User: An aspartate lies beside a leucine on a beta sheet of the target, the ribosomal processing cysteine protease Prp from Bacillota, and a nanobody is modelled against that face.

Target sequence: MISVAITKRNNQYYSILFDGHAGYDDAGYDIVCSAVSVLVLNTINSIEKFTDDAMTTEFVEEDGHIFTTFPESLSEKSQVLLDAMLLGLEEIQKQYGDEYISLLYKEV

Starting nanobody: QVQLQESGGGLVQPGGSLRLSCAASGTTDEILYMGWYRQAPGKERELVASINIEGHTNYAESVEGRFTISRDNVKNTLYLQMNSLKPEDTAMYYCRDFENPSWGQGTQVTVSS

Here is the predicted structure of the unmutated complex.
């Protein structure tokens, strides 16, 4: 199971947690894990490359664990990038089902 | 705010076991994701294990097969069962709510012969 947890504060993205446990025995899991990780990483890298927004990211590379926080206001560019990431994640969940990906949302 | 209270640390011989607990209080909201970090002297904090509200877990490679994370969603309590302890596991252990940047005081685990 891949887990993605997204929190918002004051109607703005505050944190993203990606937790992709390594599992090589299920081709459907491997496909979903690759798709989700590319979406999350591309979004984080795009925010760093294309904006000056404050962002901190913690990695556990071998365990597929990424925790990113946004301590300050986000630019419009970052908001669009994060909305696009979420759109893609929701489409992956619709296509493959809840047994492969858990999407959790909370306003904090 | 969520308040976190770690307990269960102590002194143990190599090969021994400990069970850490973390009680979360100060909110009625469900906590989506929780985890344990540790920090050895002179090192950065590192993620040890994590668990989401649906029960899905992840472990650092160095502890996989030896440590087991669990949670009680009714009590908002997080546990870490630590078996086959090694001197390298000596550290201050912290629990974390991934929706909250605050750290608690931690609980010391010391593995020494």
């Amino acid at each position: 199971m891949i887990s993605v947890a997204i929190t918002k504060r004051n109607n703005q993205y505050y944190s993203i947690l990606f937790d992709g446990h390594a599992g090589y025995d299920d081709a459907g899991y491997d496909i979903v894990c690759s798709a989700v990780s590319v979406l999350v990483l591309n979004t984080i890298n795009s925010i760093e490359k294309f904006t000056d927004d404050a962002m901190t990211t913690e990695f556990v590379e071998e365990d597929g664990h990424i925790f990113t926080t946004f301590p300050e206001s986000l630019s419009e560019k970052s908001q669009v990038l994060l909305d696009a990431m979420l759109l893609g994640l929701e489409e992956i969940q619709k296509q493959y089902g809840d047994e492969y990906i858990s999407l959790l949302y909370k306003e904090v | 705010q969520v308040q976190l209270q770690e307990s269960g640390g102590g002194l143990v011989q190599p090969g021994g076991s400990l069970r850490l607990s973390c009680a979360a209080s100060g909110t009625t909201d469900e906590i989506l994701y929780m985890g344990w970090y540790r920090q050895a002297p002179g090192k950065e904090r590192e993620l040890v294990a994590s668990i989401n509200i649906e029960g899905h877990t992840n472990y650092a490679e160095s502890v996989e097969g030896r440590f087991t994370i669990s949670r009680d969603n009714v009590k908002n309590t997080l546990y870490l069962q630590m078996n086959s302890l090694k001197p390298e596991d000596t550290a201050m252990y912290y629990c974390r709510d991934f929706e909250n940047p605050s750290w608690g005081q931690g609980t010391q685990v010391t593995v020494s012969s």

How do they meet?

Advisor: That aspartate, target D19, takes hydrogen bonds from binder Y33, S50 and N58. Around it the target offers hydrophobic L17, F67 and L104, and charged E58 and K106. Numbering is sequential along each chain, with no antibody scheme. All structures here, and the binding outcomes drawn from them, are computed rather than measured.

User: In CDR2, N58 rests against target D19 as well as bonding to it. Can the N58R mutant out-bind the parent sequence?

Advisor: No, it is predicted to fall short, with no dependable placement on the target. Arginine could pair with aspartate, but is probably too long for this spot.

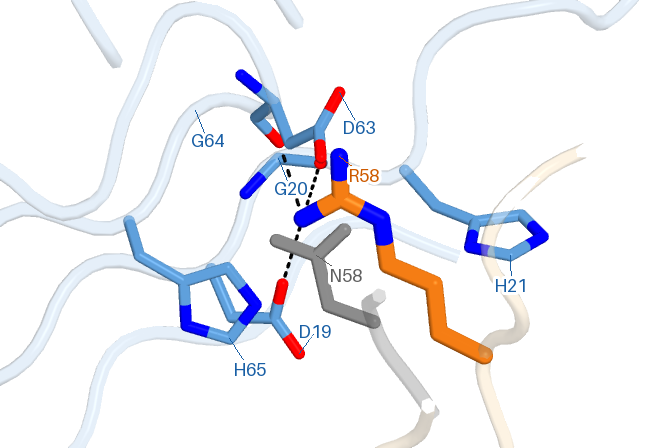
N58R near target D19, H21, D63 and H65, with the old side chain gray, the new one orange and target residues blue. Each close-up shows one of several predicted models, with close polar atoms joined by dashes; a bond that most other predictions lack is treated as absent in the text.

User: Binder E30 hydrogen-bonds through backbone to target K106, Y33 meets L17 and D19, F98 covers L17 and F67, and E99 touches T7 and V108 and pairs with K106. Is E30D with Y33R, F98E and E99Q an upgrade?

Advisor: No, it's a predicted downgrade, and the complex becomes uncertain. Swapping two aromatic rings for charges may spoil the hydrophobic contact, though no single change can be blamed.

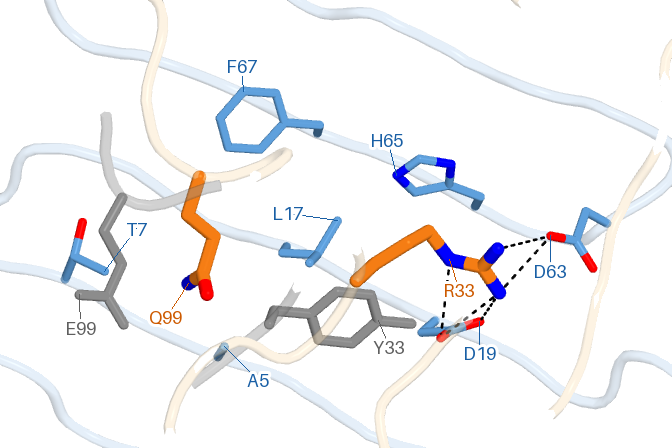
E99Q and Y33R with target T7, L17, D19 and F67.

User: In CDR1, L32 lies against target L104 and K106. Does L32K improve binding, or is it a liability?

Advisor: It's a liability in the prediction, which finds no reliable fit. Lysine likely weakens the hydrophobic contact while bringing a like charge toward target K106.

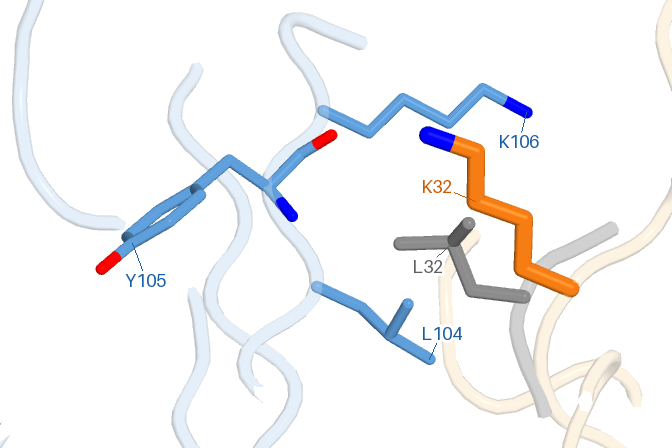
L32K, laid onto the parent's pose, beside target L104, Y105 and K106.

User: Binder I31 only grazes target K106. Does the I31A mutant bind less or more avidly?

Advisor: About equally avidly, as modelled. Alanine also just brushes K106, and binder N58 gains contact with target H21. The larger side chain seems dispensable, but the parent sequence keeps I31.

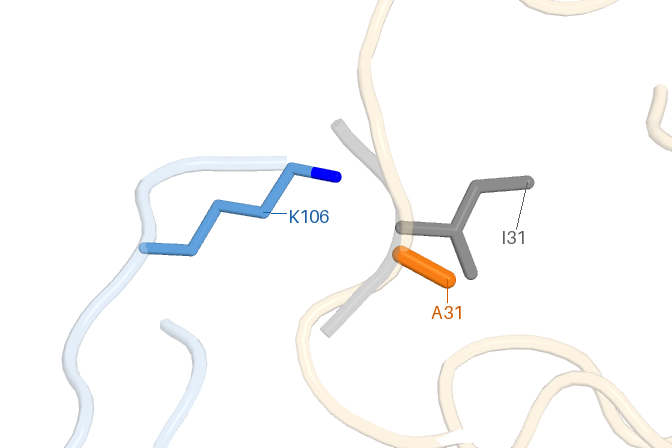
I31A beside target K106.

User: Binder I53 leans on target L104. Is binding lost with I53E?

Advisor: Yes, predicted binding declines, and no clear docking emerges. A carboxylate is presumably a poor partner for leucine.

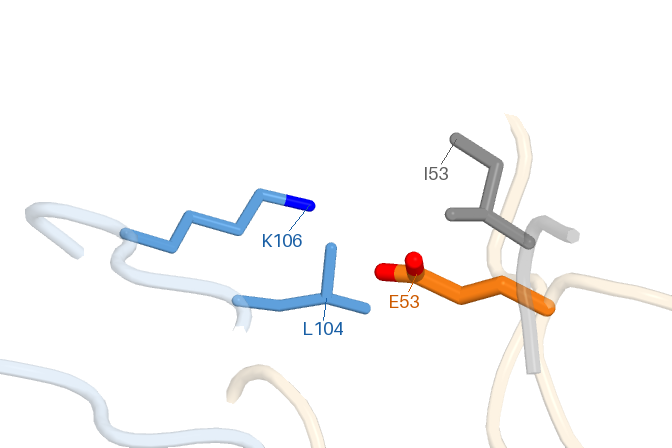
I53E with target L104 and K106.

User: Binder L32, N52 and I53 all touch target L104, with L32 also reaching K106 and N52 bonding to S3, while Y33 meets L17 and D19. Does combining L32I, Y33D, N52R and I53V reduce affinity?

Advisor: Yes, it reduces predicted affinity and leaves the arrangement unresolved. Y33D puts an acid near target D19, a plausible cause that this mutant doesn't isolate.

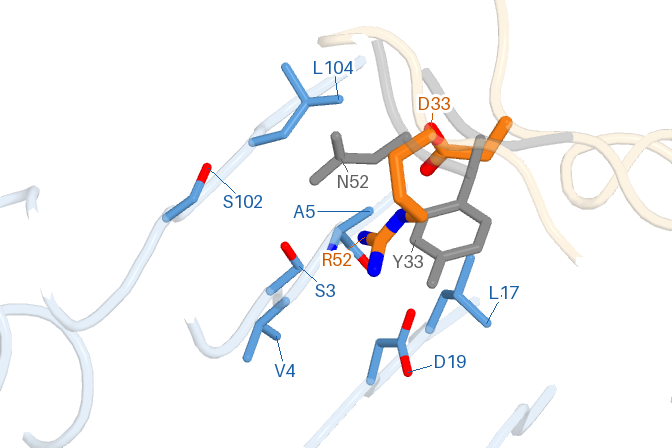
N52R and Y33D among target S3, L17, D19 and L104.

User: Binder S50 and N58 bond to target D19, F98 covers L17 and F67, and P101 skims Y14. Can a mutant with S50F, N58I, F98W and P101L out-bind the parent sequence?

Advisor: No, it falls short in the prediction, without a convincing complex. Removing two hydrogen-bonding partners of target D19 may matter, as may the added bulk.

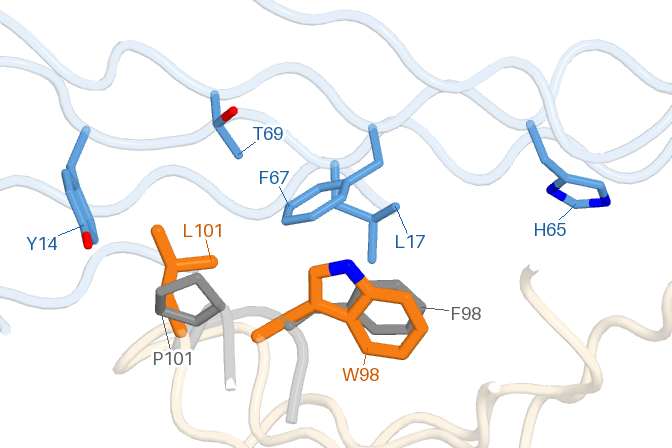
F98W and P101L with target Y14, L17, H65 and F67.

User: In CDR3, E99 touches target T7, K106 and V108, forming a salt bridge with the lysine. Is E99D an upgrade?

Advisor: Yes, it's a predicted upgrade, and it joins the parent sequence. D99 keeps the K106 contact and salt bridge but no longer rests on T7 or V108. Elsewhere, binder Y33 and N100 gain hydrogen bonds to target S3 and R9 respectively, and binder N58 meets target H21. The shorter acid may let the loops settle more favorably.

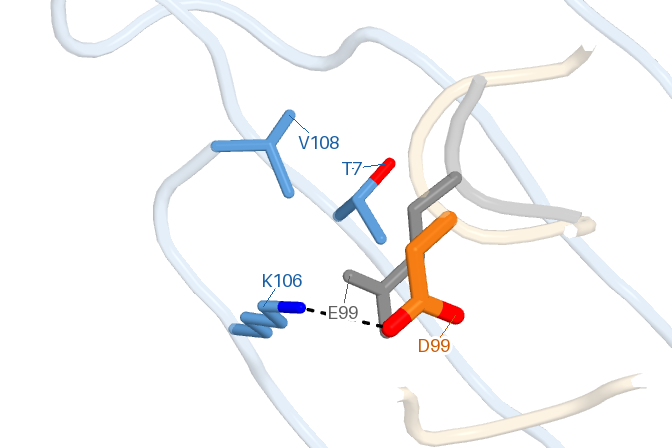
E99D with target T7, K106 and V108.

User: Binder E30 and D99 hold target K106, L32 now spans L104, Y105 and K106, and Y59 scarcely reaches D63. Do E30Y, L32Q, Y59F and D99E together improve binding, or are they a liability?

Advisor: They're a large liability as computed, with no trustworthy placement. Undoing E99D and making position 32 polar could both contribute.

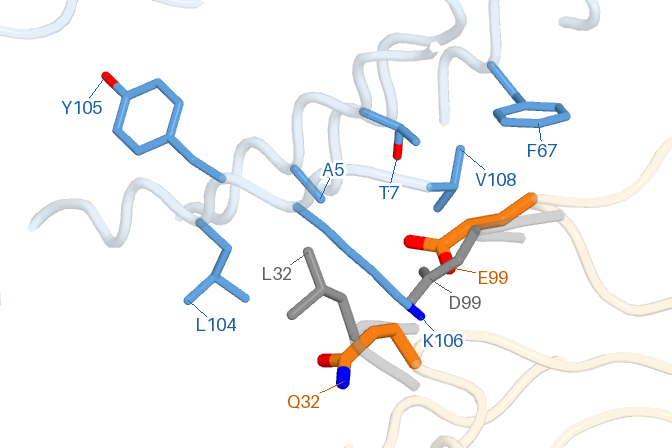
D99E and L32Q near target T7, L104, Y105 and K106.

User: Binder F98 now sits against target L17, H65 and F67. Does F98E alone bind less or more avidly?

Advisor: Far less avidly, by prediction, and the nanobody finds no definite seat. This largely nonpolar patch probably favors a ring and penalizes a buried charge.

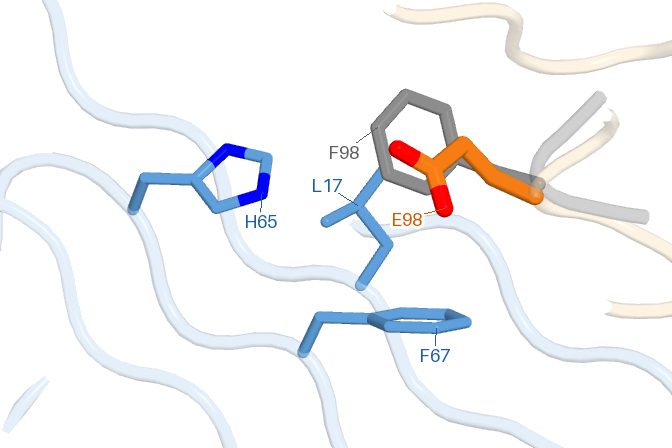
F98E facing target L17, H65 and F67.

User: Binder Y33 now covers target S3, A5, L17 and D19, F98 occupies that same patch, and E30 and D99 engage K106. Is binding lost with E30Y, Y33H, F98L and D99L?

Advisor: Yes, predicted binding declines sharply, and the complex is ill-defined. Losing a salt bridge while shrinking two aromatic side chains may explain it, but their shares can't be separated.

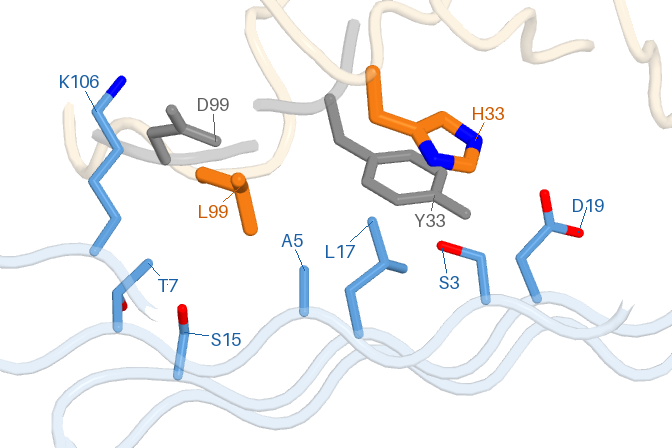
D99L and Y33H with target S3, L17, D19 and K106.

User: Binder L32 runs along target L104, Y105 and K106. Does L32E reduce affinity?

Advisor: Yes, it greatly reduces expected affinity, and no credible fit appears despite the nearby lysine. Since both charges fare poorly here, the position seems to need hydrophobic contact.

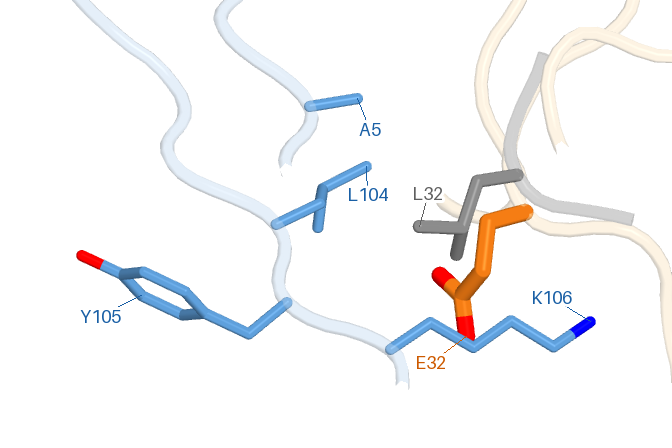
L32E beside target A5, L104, Y105 and K106.

User: Can L32W, replacing that same leucine against target L104 to K106, out-bind the parent sequence?

Advisor: No, it is predicted to fall short. Tryptophan touches the same residues, so the contacts don't explain the drop. Leucine's smaller shape may simply fit better.

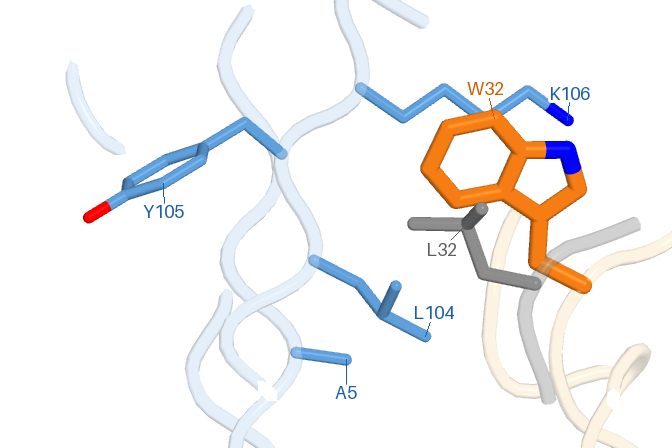
L32W beside target A5, L104, Y105 and K106.

User: Binder N58 now touches target H21 besides bonding to D19. Is N58T an upgrade?

Advisor: Yes, it's a computed upgrade and is carried forward. T58 keeps the hydrogen bond without pressing against D19 or H21. Binder I53 and E54 pick up contact with target L104, and binder N100 bonds to target Y14. A compact polar group may serve D19 while leaving CDR2 room to settle, which would also fit arginine's poor showing.

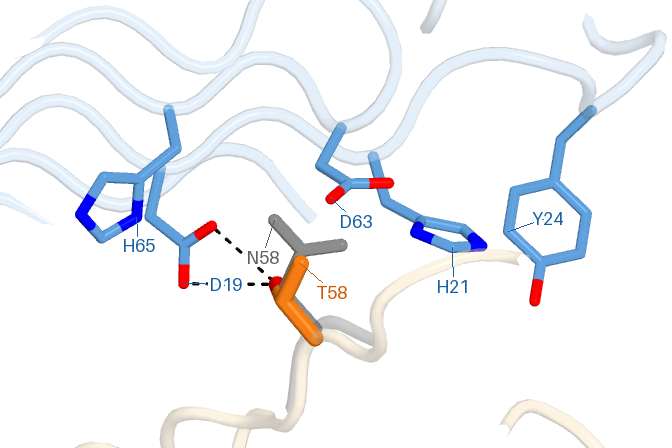
N58T near target D19, H21, D63 and H65.

User: Binder E30 has a backbone hydrogen bond with target K106. Does E30P improve binding, or is it a liability?

Advisor: It's a predicted liability. That bond survives and binder S50 gains one to target D19, but the backbone bond that binder D99 makes to target T7 in this parent disappears. Proline's rigidity may shift the neighboring loops.

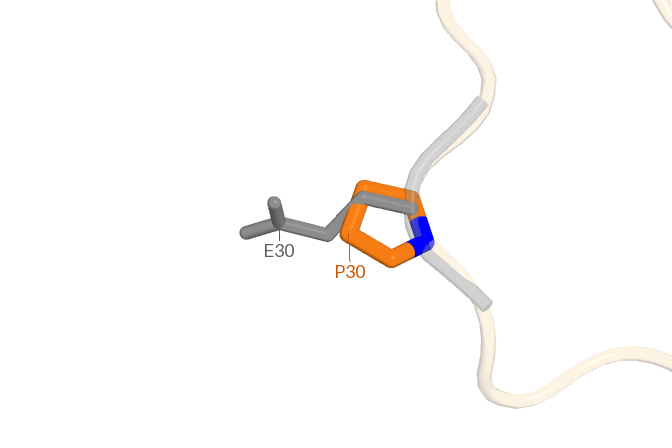
E30P, with no target residue close enough to be drawn.

User: In CDR3, R96 forms a salt bridge with target E58 and lies against F67. Does R96H bind less or more avidly?

Advisor: Much less avidly, as modelled, with no settled orientation. Histidine is shorter and mostly uncharged, so it probably can't maintain the salt bridge.

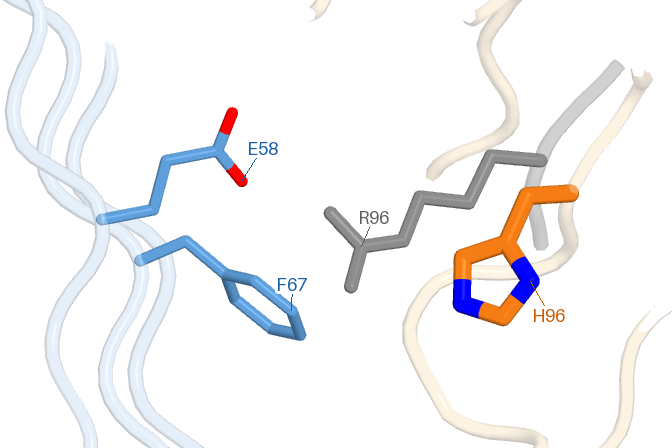
R96H with target E58 and F67.

User: Binder M34 makes no consistent contact with the target. Is binding lost with M34R?

Advisor: Yes, computed binding falls steeply and the docking becomes unreliable. Target contacts don't explain this. The position usually points into a nanobody's core, where arginine could disturb the support for CDR1.

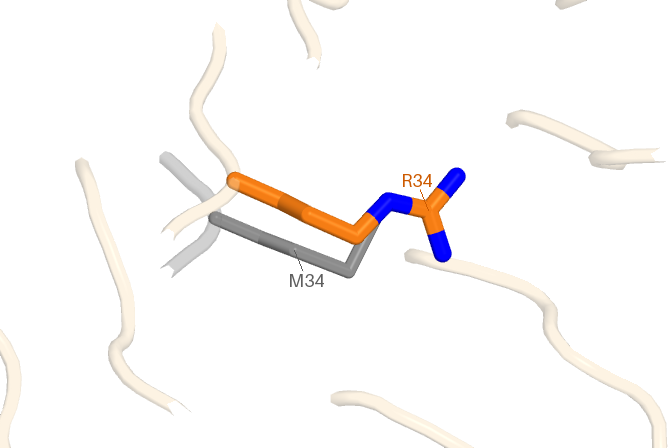
M34R, with no target residue near enough to show.

User: Binder Y33 bonds to target S3 and D19 and covers A5 and L17, N52 bonds to S3 and touches L104, H56 meets M1, and P101 now rests on Y14 and F67. Does combining Y33F, N52Q, H56Y and P101D reduce affinity?

Advisor: No, it raises predicted affinity, and all four changes are kept. F33 covers the same residues without the hydrogen bonds, Q52 and Y56 retain their predecessors' contacts, and D101 keeps only target F67. Binder Y37 gains packing against target E58, and binder S50 a bond to target D19. Binder L32, E54 and D99 lose their links to target Y105, L104 and T7, respectively. The ring at 33 seems to matter more than its hydroxyl, but no single change can take the credit.

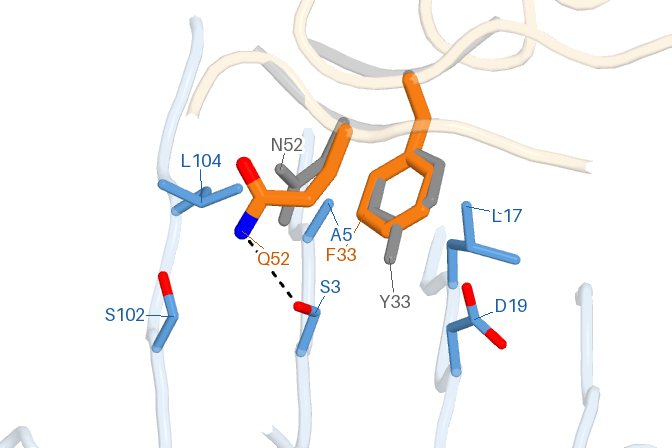
Y33F and N52Q among target S3, A5, L17, D19 and L104.

User: Which design comes out best overall?

Advisor: The one carrying Y33F, N52Q, H56Y, N58T, E99D and P101D. It is predicted to bind far better than the start, though its modelled interface is only moderately certain.

Final nanobody: QVQLQESGGGLVQPGGSLRLSCAASGTTDEILFMGWYRQAPGKERELVASIQIEGYTTYAESVEGRFTISRDNVKNTLYLQMNSLKPEDTAMYYCRDFDNDSWGQGTQVTVSS

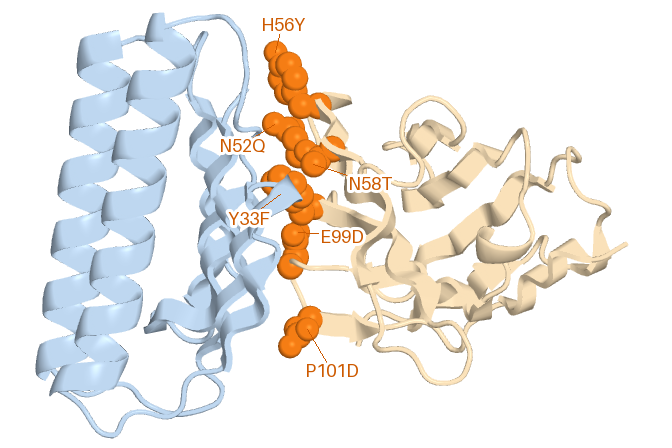
The whole final complex, with the target pale blue, the binder pale orange and side chains that differ from the start as orange spheres.

User: What does this target want from a binder?

Advisor: The predictions favor hydrophobic cover for its sheet: an aromatic ring at binder 33 over target A5 and L17, phenylalanine at 98 against target L17, H65 and F67, and aliphatic L32 and I53 against target L104.

Around that cover, they favor two salt bridges, from binder R96 to target E58 and from a short acid at binder 99 to target K106. Target D19 appears best served by small hydrogen-bond donors, binder S50 and T58, while an amide at binder 52 bonds to target S3. F33, Q52, Y56 and D101 are supported only as a group.

On the binder, the predictions argue against a charge or a bulky ring at 32, glutamate at 53 or 98, arginine at 34 or 58, histidine at 96 and proline at 30.